Designing an antibody Fv against a DUF3795 domain-containing protein

The target is a DUF3795 domain-containing protein, and the sequence used here may represent just one domain of it.

Target sequence: MNTELLAPCGLYCGVCGVYMTSRDNNQKLKDKLANAYGVTPEQIACKGCLSDEKFVYCQACGIRTCVMEKNYEGCHQCKDFPCKLIDDFPVPVGKKVILRSVPARKKLGTEKWVEEEENRYRCPHCSDQLFRGSRRCGSCKELVETD

The site includes a helical stretch from Lys32 to Tyr37 with Gly38 just beyond it, and Tyr57 on another helical segment. It also takes in Asp87 to Val91, a loop running from Phe131 to Arg136, and Leu143. All structures and binding outcomes here are computed predictions, and none has been measured in an assay.

The binder is an antibody Fv, with its heavy and light chains each numbered sequentially from the first residue. Residues labelled heavy or light are the binder's, and all others are the target's.

Starting design: VH: QVQLQESGAELVRPGASVKLSCKASGYTDIDEEMNWVKQRPGQGLEWIGNIDTYTGKTNYNQKFKDKATLTVDKSSNTAYIQLSSPTSEDSAVYYCTRQLIIIVYWGQGTTLTVSA VL: DIQLTQSPALMSASPGEKVTMTCSASSSVSSIYWYQQKPRSSPKPWIYLTSFLVSGVPARFSGSGSGTSYSLTISSMEAEDAATYYCQQWNDYPGTFGGGTKLELK

Co-folded model of the target and the binder:
Amino acid sequence: MNTELLAPCGLYCGVCGVYMTSRDNNQKLKDKLANAYGVTPEQIACKGCLSDEKFVYCQACGIRTCVMEKNYEGCHQCKDFPCKLIDDFPVPVGKKVILRSVPARKKLGTEKWVEEEENRYRCPHCSDQLFRGSRRCGSCKELVETD
Amino acid sequence: QVQLQESGAELVRPGASVKLSCKASGYTDIDEEMNWVKQRPGQGLEWIGNIDTYTGKTNYNQKFKDKATLTVDKSSNTAYIQLSSPTSEDSAVYYCTRQLIIIVYWGQGTTLTVSA
Amino acid sequence: DIQLTQSPALMSASPGEKVTMTCSASSSVSSIYWYQQKPRSSPKPWIYLTSFLVSGVPARFSGSGSGTSYSLTISSMEAEDAATYYCQQWNDYPGTFGGGTKLELK
Repeated sequence: MNTELLAPCGLYCGVCGVYMTSRDNNQKLKDKLANAYGVTPEQIACKGCLSDEKFVYCQACGIRTCVMEKNYEGCHQCKDFPCKLIDDFPVPVGKKVILRSVPARKKLGTEKWVEEEENRYRCPHCSDQLFRGSRRCGSCKELVETD
Repeated sequence: QVQLQESGAELVRPGASVKLSCKASGYTDIDEEMNWVKQRPGQGLEWIGNIDTYTGKTNYNQKFKDKATLTVDKSSNTAYIQLSSPTSEDSAVYYCTRQLIIIVYWGQGTTLTVSA
Repeated sequence: DIQLTQSPALMSASPGEKVTMTCSASSSVSSIYWYQQKPRSSPKPWIYLTSFLVSGVPARFSGSGSGTSYSLTISSMEAEDAATYYCQQWNDYPGTFGGGTKLELK
């Protein structure tokens, strides 16, 4: 289990499109994601939320900072969840995932939660790994719905 | 790159139905949502509605529900807006937009003039 | 539907002045998008996710806010900043726009 992928906010980085694309050096998907995020393909680079190389939109994260200042591993250990930082999460689809995922990590524990997040983002047609937010499997091209 | 090419300017008489088009290029798949936005001369932006280009599911601003009909032709990667019974109040620039994950791409706009 | 109210509708500023305009939502939203529009041009993406500048947008621009109250700030007005600015929310369908703030060079 790569602990640098354990985003405190519950958006597990192992199923993040930017992380997966960077890990796999997938130039075609880098170009597509760059257009979608309004950045250059070279900026589609990330080694995880808790790593020293983070995607540009993740470099200054108030949720990560809050969790680290409290010496927690994640928001699942905070009695105030969901708090104003979660309520103000700037991407509405991401906020909906956080509200599901943080309680799941609390209930299951981190290792089981990682397994469940990875399984949730698998194509029901061909079992290949999807990234969070995808509407189409990159392998079999079938439409998918994961959230 | 993602490009949106809208149909050319239209001049129509009141009551003559009109259909504007927006073709997505640079990709062969229009599997995201296409939105339509109205802007009257010297006025602000009004969201008309959108269409999921794969399923055909639509959402309309209530103000435009009886005015606009959104459709898509997947084979040509083209989205359409049809305006019923146009009046002078429908004279505007009509933009199509395509939202990806974060960024929103805009077409160049189509000017519709409804003459008396 | 979520209604966005922009204030002021019209304002002017001299070169070098700080400019702040607001966007108020009828119910809480997670973020606001901002667009700049000049005459005879389509709106241009300007700020995404409340505070992230689109590539190429000058650093003098910033966005802030949360819940129902958001703002766009220009730290030091320049002539090229004269334009109409629109806010938009994508929290819920429909992705509604504010009425716009026209910023003129004084």

At the outset, heavy Leu100 to Ile103 in CDR-H3 lie across Ala36, Tyr37 and Tyr57, and heavy Tyr105 hydrogen-bonds to the backbone of Asn35. In CDR-H2, heavy Asp52 forms a salt bridge with Arg135 and heavy Tyr54 rests against Leu143. Light Ser30, Ser31 and Leu49 gather around Pro90, while light Phe52 meets Tyr57. Each design below is made from the best one so far, the incumbent, and compared with it.

How does predicted affinity change on mutating heavy isoleucine 101 to tyrosine?

Result: It holds steady, and the incumbent stays. The isoleucine in CDR-H3 touches Ala36 and Tyr37. The larger tyrosine keeps both and reaches Leu33, Phe131 and Gly133, while heavy Ile30 also meets Phe131. There seems to be room for a ring here, but the extra contacts bring no predicted gain.

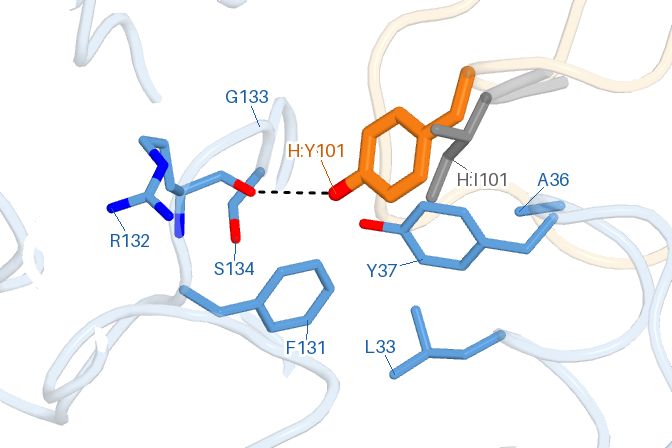
Heavy isoleucine 101 to tyrosine beside Leu33, Ala36, Tyr37 and Phe131, with the old side chain gray, the new one orange and the target's residues blue. Each close-up shows one of several predicted models, with close polar atoms joined by dashes; the description keeps to bonds found in a majority of the models.

Can a design with heavy isoleucine 102 to histidine out-bind the incumbent in the prediction?

Result: No, it falls far short. This CDR-H3 isoleucine lies against Tyr37 and Tyr57 and makes a backbone hydrogen bond with Ala36. With histidine, the binder cannot be placed reliably. A polar ring is probably a poor substitute for a branched hydrocarbon against these two aromatic side chains.

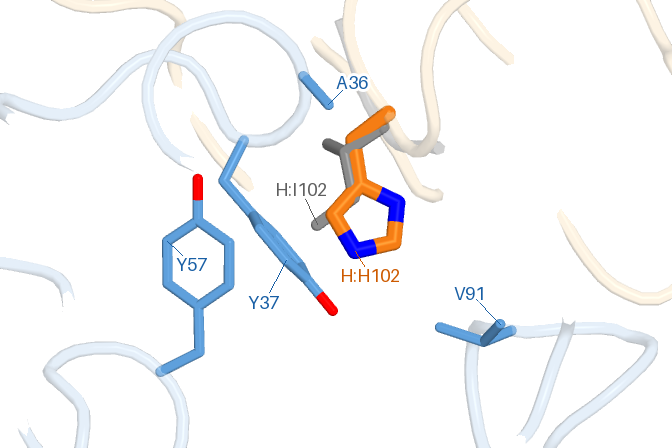
Heavy isoleucine 102 to histidine, with Ala36, Tyr37, Tyr57 and Val91.

Does light valine 54 to alanine compromise predicted binding?

Result: No, it matches the incumbent, which is retained. Neither residue makes lasting contact with the target from this CDR-L2 position, so trimming the side chain removes no direct interaction.

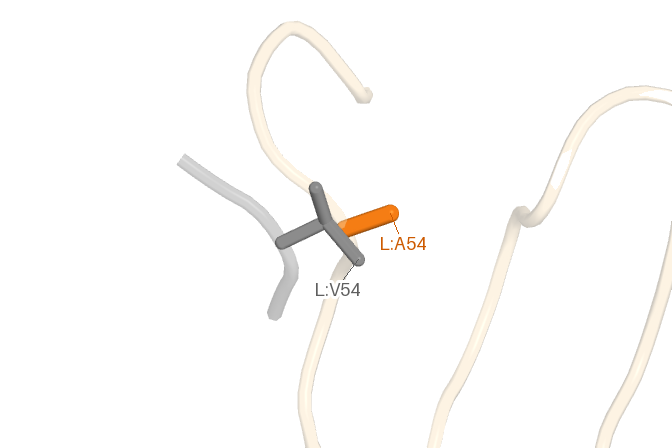
Light valine 54 to alanine, with no target residue near enough to be drawn.

Would heavy tyrosine 105 to arginine, light serine 31 to lysine and light serine 55 to lysine together make a stronger or a weaker candidate?

Result: Weaker, the prediction suggests. In the incumbent, heavy Tyr105 hydrogen-bonds to the Asn35 backbone, and light Ser31 in CDR-L1 sits against Pro90 and bonds to its backbone. Light Ser55 in CDR-L2 has no regular partner. The new design's position on the target is uncertain. Long, positively charged side chains may be unable to reproduce those close backbone contacts, though no single mutation can be blamed.

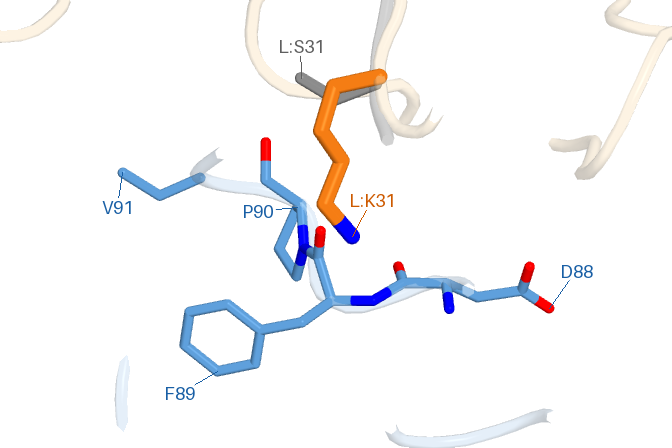
Light serine 31 to lysine near Asp88, Phe89, Pro90 and Val91, with the variant laid onto the earlier design's pose.

What do heavy tyrosine 27 to glutamate, light leucine 49 to arginine and light phenylalanine 52 to glutamine do to predicted affinity?

Result: They lower it sharply. Heavy Tyr27 in CDR-H1 only grazes Asn35, but in CDR-L2 light Leu49 covers Pro90 and Val91, and light Phe52 leans on Tyr57. No dependable pose emerges after the mutations. Putting charged or polar groups against these nonpolar surfaces is a plausible cause, although the three effects cannot be separated.

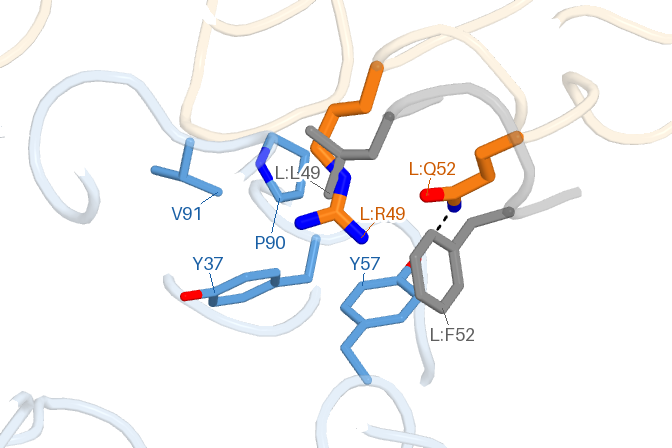
Light phenylalanine 52 to glutamine and light leucine 49 to arginine, with Tyr37, Tyr57, Pro90 and Val91.

What is the predicted binding outcome of heavy isoleucine 102 to tryptophan with heavy tyrosine 105 to serine?

Result: Severely impaired binding, with no trustworthy placement of the binder. Tryptophan may be too bulky for the isoleucine's place against Tyr37 and Tyr57, and serine may be too short to reach the Asn35 backbone. Either or both could be responsible.

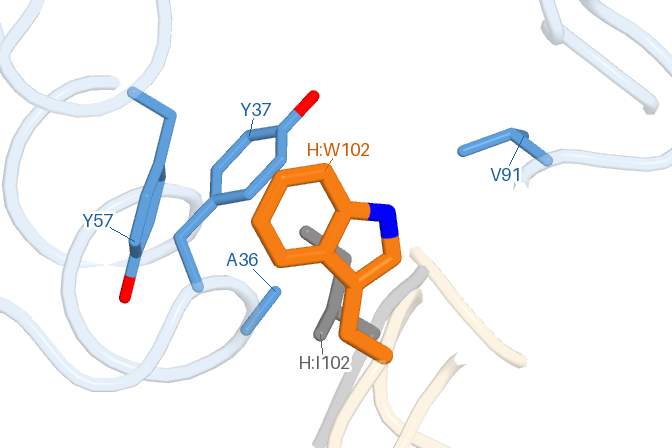
Heavy isoleucine 102 to tryptophan, with Ala36, Tyr37, Tyr57 and Val91.

How does predicted affinity respond to heavy tyrosine 27 to phenylalanine with light phenylalanine 52 to methionine?

Result: It stays about level, so the incumbent stands. Heavy position 27 gives up its faint contact with Asn35, while methionine takes over the contact with Tyr57. Elsewhere, heavy Ile30 gains Phe131 and light Ser30 stops resting against Pro90. A flexible nonpolar side chain appears able to stand in for the ring at light position 52.

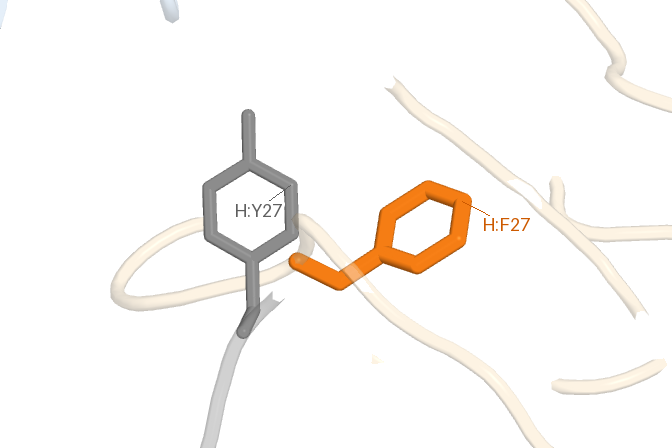
Heavy tyrosine 27 to phenylalanine, with the old binder laid onto the new pose and no target residue near enough to be drawn.

Can heavy isoleucine 30 to leucine with heavy aspartate 31 to glutamate beat the incumbent's predicted binding?

Result: Yes, it can, and this design becomes the incumbent. Neither original CDR-H1 residue holds a steady contact. Leucine now nestles against Leu33 and Phe131. Glutamate, one carbon longer than aspartate, forms a salt bridge with Arg135 and a backbone hydrogen bond with Gly133. Heavy Asp29 joins in, bonding to the Arg135 backbone and touching Arg136.

On the other side, light Ser30 gains Asp88, light Ser31 loses Pro90 and light Leu49 loses Val91. Engaging CDR-H1 with both nonpolar and charged partners seems to outweigh those losses, with the credit belonging to the pair.

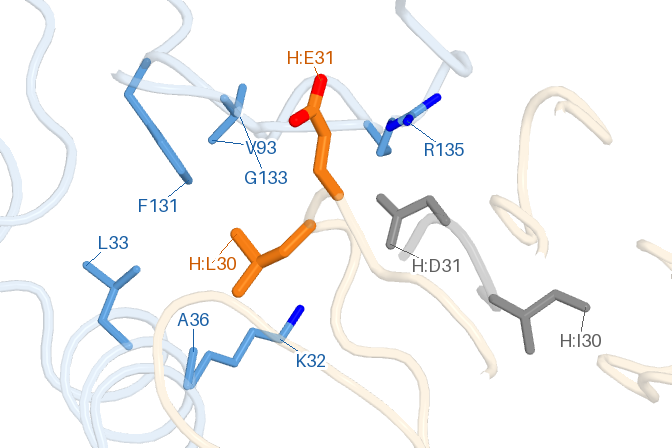
Heavy isoleucine 30 to leucine and heavy aspartate 31 to glutamate near Leu33, Phe131, Gly133 and Arg135, with the old binder laid onto the new pose.

Is predicted binding compromised by heavy tyrosine 54 to phenylalanine?

Result: Yes, it is, and the mutation is set aside. Both rings lie against Arg135 and Leu143 from CDR-H2. Only a hydroxyl group is removed, and the contacts do not explain the decline.

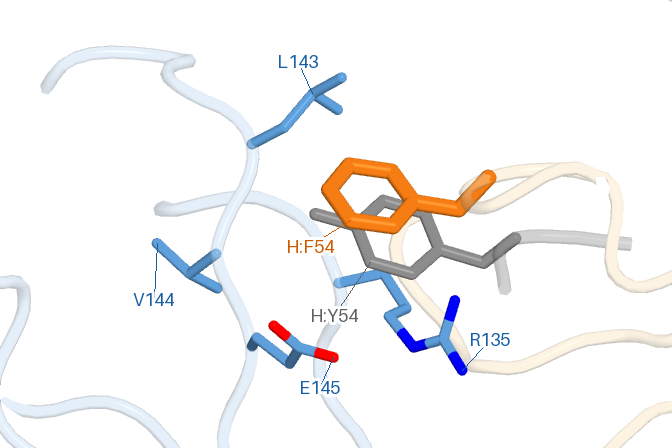
Heavy tyrosine 54 to phenylalanine, with Arg135, Leu143, Val144 and Glu145.

Would heavy threonine 53 to valine, heavy tyrosine 54 to phenylalanine and heavy isoleucine 103 to proline give a stronger or a weaker candidate?

Result: Stronger, by prediction, and all three carry forward. Heavy position 53 in CDR-H2 stays clear of the target, and the ring at 54 keeps Arg135 and Leu143. Proline, which has no backbone NH, loses the isoleucine's hydrogen bond with Ala36 but adds Tyr37 to its contacts with Ala36 and Gly38. Light Ser31 regains Pro90, while heavy Glu31 lets go of Gly133.

Proline may steady CDR-H3 in a shape that suits the end of the helix. Since the phenylalanine alone lowers predicted affinity, the gain probably depends on the valine, the proline or the combination.

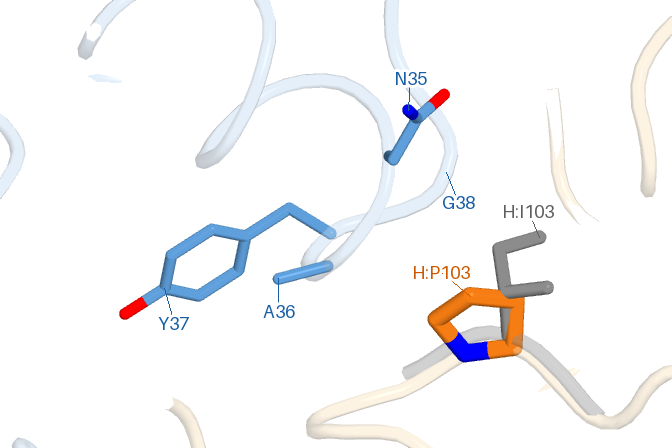
Heavy isoleucine 103 to proline, with Asn35, Ala36, Tyr37 and Gly38.

What does light valine 54 to alanine do to the predicted affinity of the present incumbent?

Result: It raises it, and the alanine is kept. This position still has no lasting contact with the target, so the interface offers no explanation. The same mutation makes no difference in the starting design, which suggests an indirect effect that depends on the surrounding sequence, or some variability in the prediction.

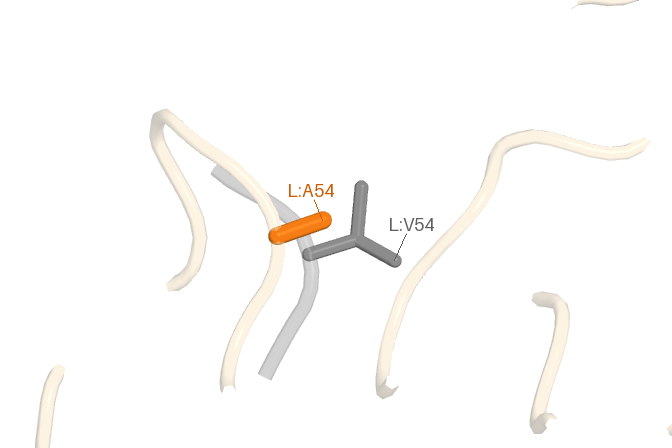
Light valine 54 to alanine, with no target residue close enough to show.

How would you characterise the predicted binding outcome of heavy glutamate 33 to lysine?

Result: Improved binding, giving a new incumbent. Neither side chain engages the target from this CDR-H1 position. Heavy Glu31 loses its packing against Val93 and Arg135 but keeps its salt bridge to the latter. Reversing a charge amid several acidic binder residues might settle the loop, but the contacts do not account for the gain.

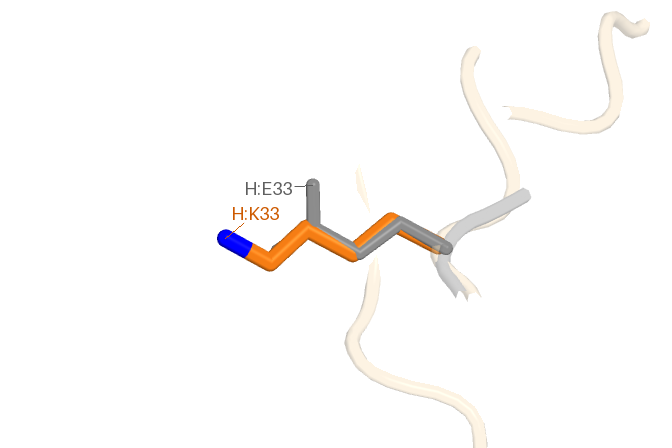
Heavy glutamate 33 to lysine, with no target residue within drawing range.

What change in predicted affinity follows from heavy arginine 98 to glycine?

Result: It falls steeply. The arginine, at the base of CDR-H3, only brushes Asn35, and glycine makes no steady contact. So small a loss hardly explains the drop. More likely the arginine supports the loop's shape, which flexible glycine cannot do.

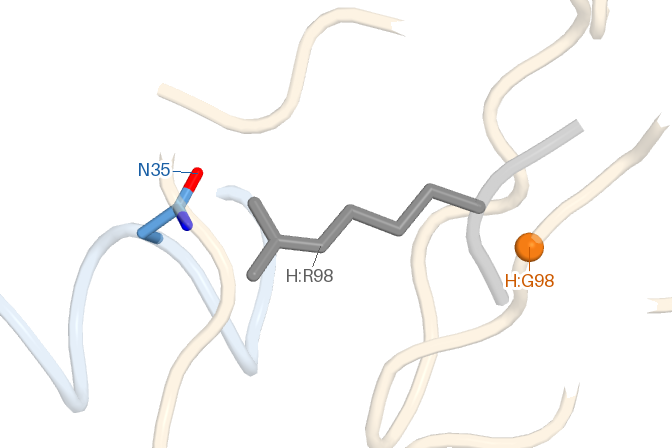
Heavy arginine 98 to glycine, with Asn35.

Is a design with heavy leucine 100 to lysine and heavy proline 103 to arginine predicted to out-bind the incumbent?

Result: No, it trails by a wide margin. Lysine keeps Ala36 and trades the leucine's packing against Asn35 for a hydrogen bond. Arginine restores the backbone bond with Ala36 and keeps Gly38, but loses the proline's snug contact with Ala36 and Tyr37. Heavy Asp29 gains a salt bridge with Lys32 while losing its backbone bond with Arg136, and heavy Phe54 also parts from Arg136. The new polar contacts apparently cannot repay the lost packing and the looser hold on that arginine.

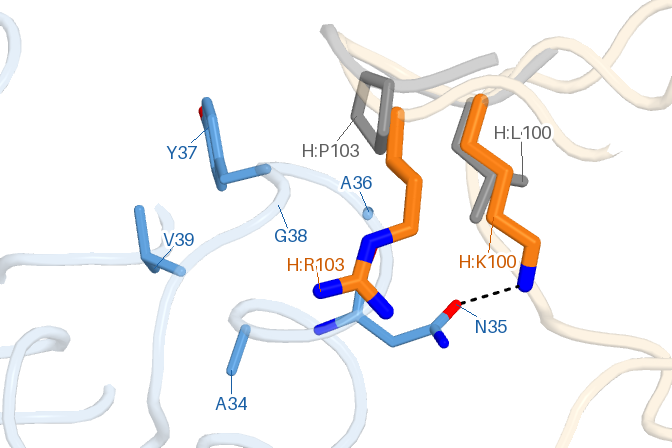
Heavy proline 103 to arginine and heavy leucine 100 to lysine, with Asn35, Ala36, Tyr37 and Gly38.

Do heavy tyrosine 27 to phenylalanine, heavy threonine 28 to glutamate and heavy proline 103 to tyrosine compromise predicted binding?

Result: Yes, badly. In the incumbent, heavy Tyr27 and the backbone of heavy Thr28 both hydrogen-bond to Arg136. Phenylalanine loses that contact, and glutamate merely skims Lys32 and Asn35. Heavy Asp29 loses its backbone bond with Arg136 and heavy Phe54 its contact there, although heavy Leu30 gains Leu33. Tyrosine at 103, like arginine, recovers the Ala36 backbone bond but gives up packing against Ala36 and Tyr37.

The mutations share the blame. Still, phenylalanine at 27 is tolerated in the earlier design, where the tyrosine has no bond to Arg136, so the hydroxyl may matter only once it has that partner.

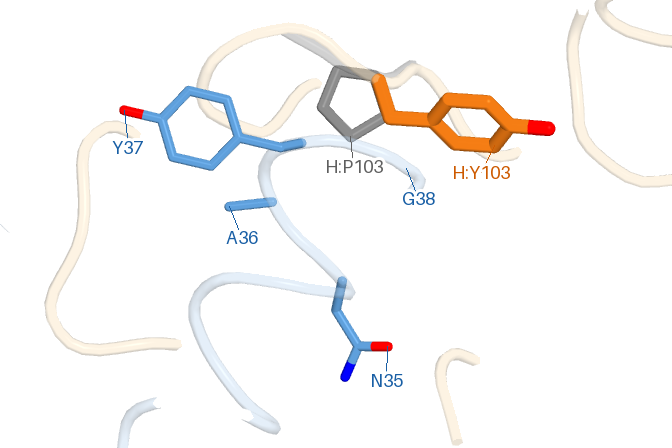
Heavy proline 103 to tyrosine, with Asn35, Ala36, Tyr37 and Gly38.

Would heavy isoleucine 102 to serine make a stronger or a weaker candidate?

Result: Much weaker, according to the prediction. Serine still touches Tyr37 and Tyr57, and adds hydrogen bonds to Tyr57 and the Ala36 backbone. Light Tyr48 also gains bonds to the backbones of Tyr37 and Gly38. Yet serine offers far less nonpolar surface than isoleucine. Together with the histidine and tryptophan designs, this suggests that the position needs a medium-sized aliphatic side chain more than extra hydrogen bonds.

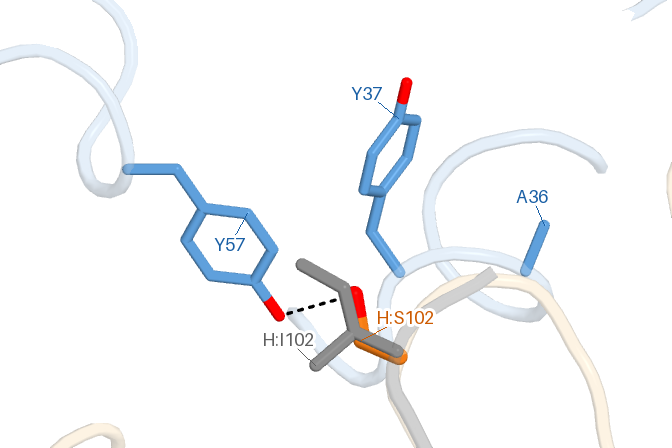
Heavy isoleucine 102 to serine, with Ala36, Tyr37 and Tyr57.

What does heavy aspartate 29 to glutamate do to predicted affinity?

Result: It lowers it. This CDR-H1 aspartate forms a salt bridge with Arg136 and backbone hydrogen bonds with both Arg135 and Arg136. Glutamate still touches Arg136 and keeps the Arg135 bond, but its salt bridge goes to Lys32 and the backbone bond with Arg136 disappears. Heavy Phe54 loses Arg136, and heavy Leu100 loses Asn35. The shorter acid seems to place the charge better.

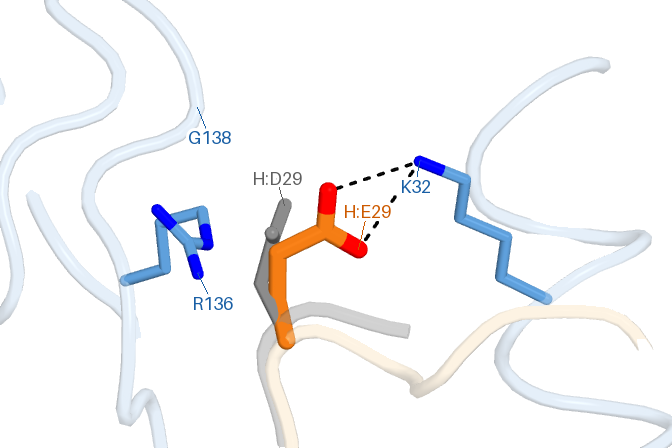
Heavy aspartate 29 to glutamate, with Lys32, Arg136 and Gly138.

The best design overall is the incumbent established by heavy glutamate 33 to lysine. It differs from the start in carrying heavy Leu30, Glu31, Lys33, Val53, Phe54 and Pro103, along with light Ala54. Its predicted binding is far better than the starting design's, and its interface is modelled with confidence.

Final design: VH: QVQLQESGAELVRPGASVKLSCKASGYTDLEEKMNWVKQRPGQGLEWIGNIDVFTGKTNYNQKFKDKATLTVDKSSNTAYIQLSSPTSEDSAVYYCTRQLIIPVYWGQGTTLTVSA VL: DIQLTQSPALMSASPGEKVTMTCSASSSVSSIYWYQQKPRSSPKPWIYLTSFLASGVPARFSGSGSGTSYSLTISSMEAEDAATYYCQQWNDYPGTFGGGTKLELK

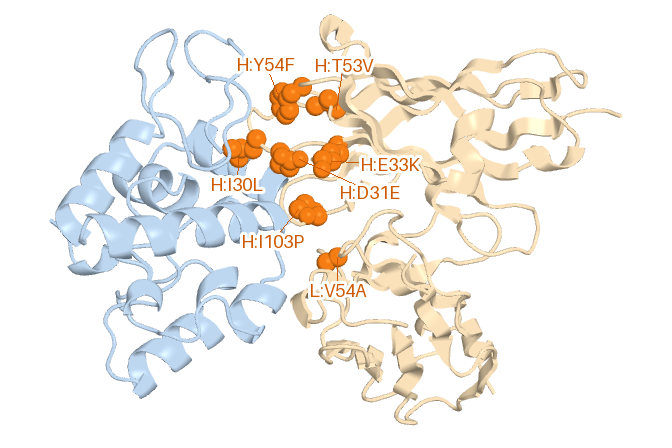
The whole final complex, with the target pale blue, the binder pale orange and the side chains that differ from the start shown as orange spheres.

The predictions favor a compact, nonpolar CDR-H3 over Ala36, Tyr37 and Tyr57. Isoleucine at heavy 102 has the clearest support, flanked by leucine at 100, isoleucine or tyrosine at 101 and proline at 103. Heavy Arg98 appears to support this loop, and heavy Tyr105 ties it to the Asn35 backbone.

Around the target's two arginines, the predictions favor acids of suitable length: heavy Asp29 for Arg136, and heavy Glu31 and Asp52 for Arg135. Heavy Tyr27 and Thr28 add hydrogen bonds to Arg136, heavy Leu30 meets Phe131, and an aromatic ring at heavy 54 covers Leu143. On the light chain, they favor nonpolar side chains at 49, against Pro90 and Val91, and at 52, against Tyr57.

The changes to avoid are polar or oversized residues at heavy 102, glycine at heavy 98 and anything that loosens the hold on Arg136. Designs that put long charged side chains on the nonpolar patches also fare poorly, though always in combination with other mutations. Additional hydrogen bonds are not predicted to make up for lost nonpolar fit at this site.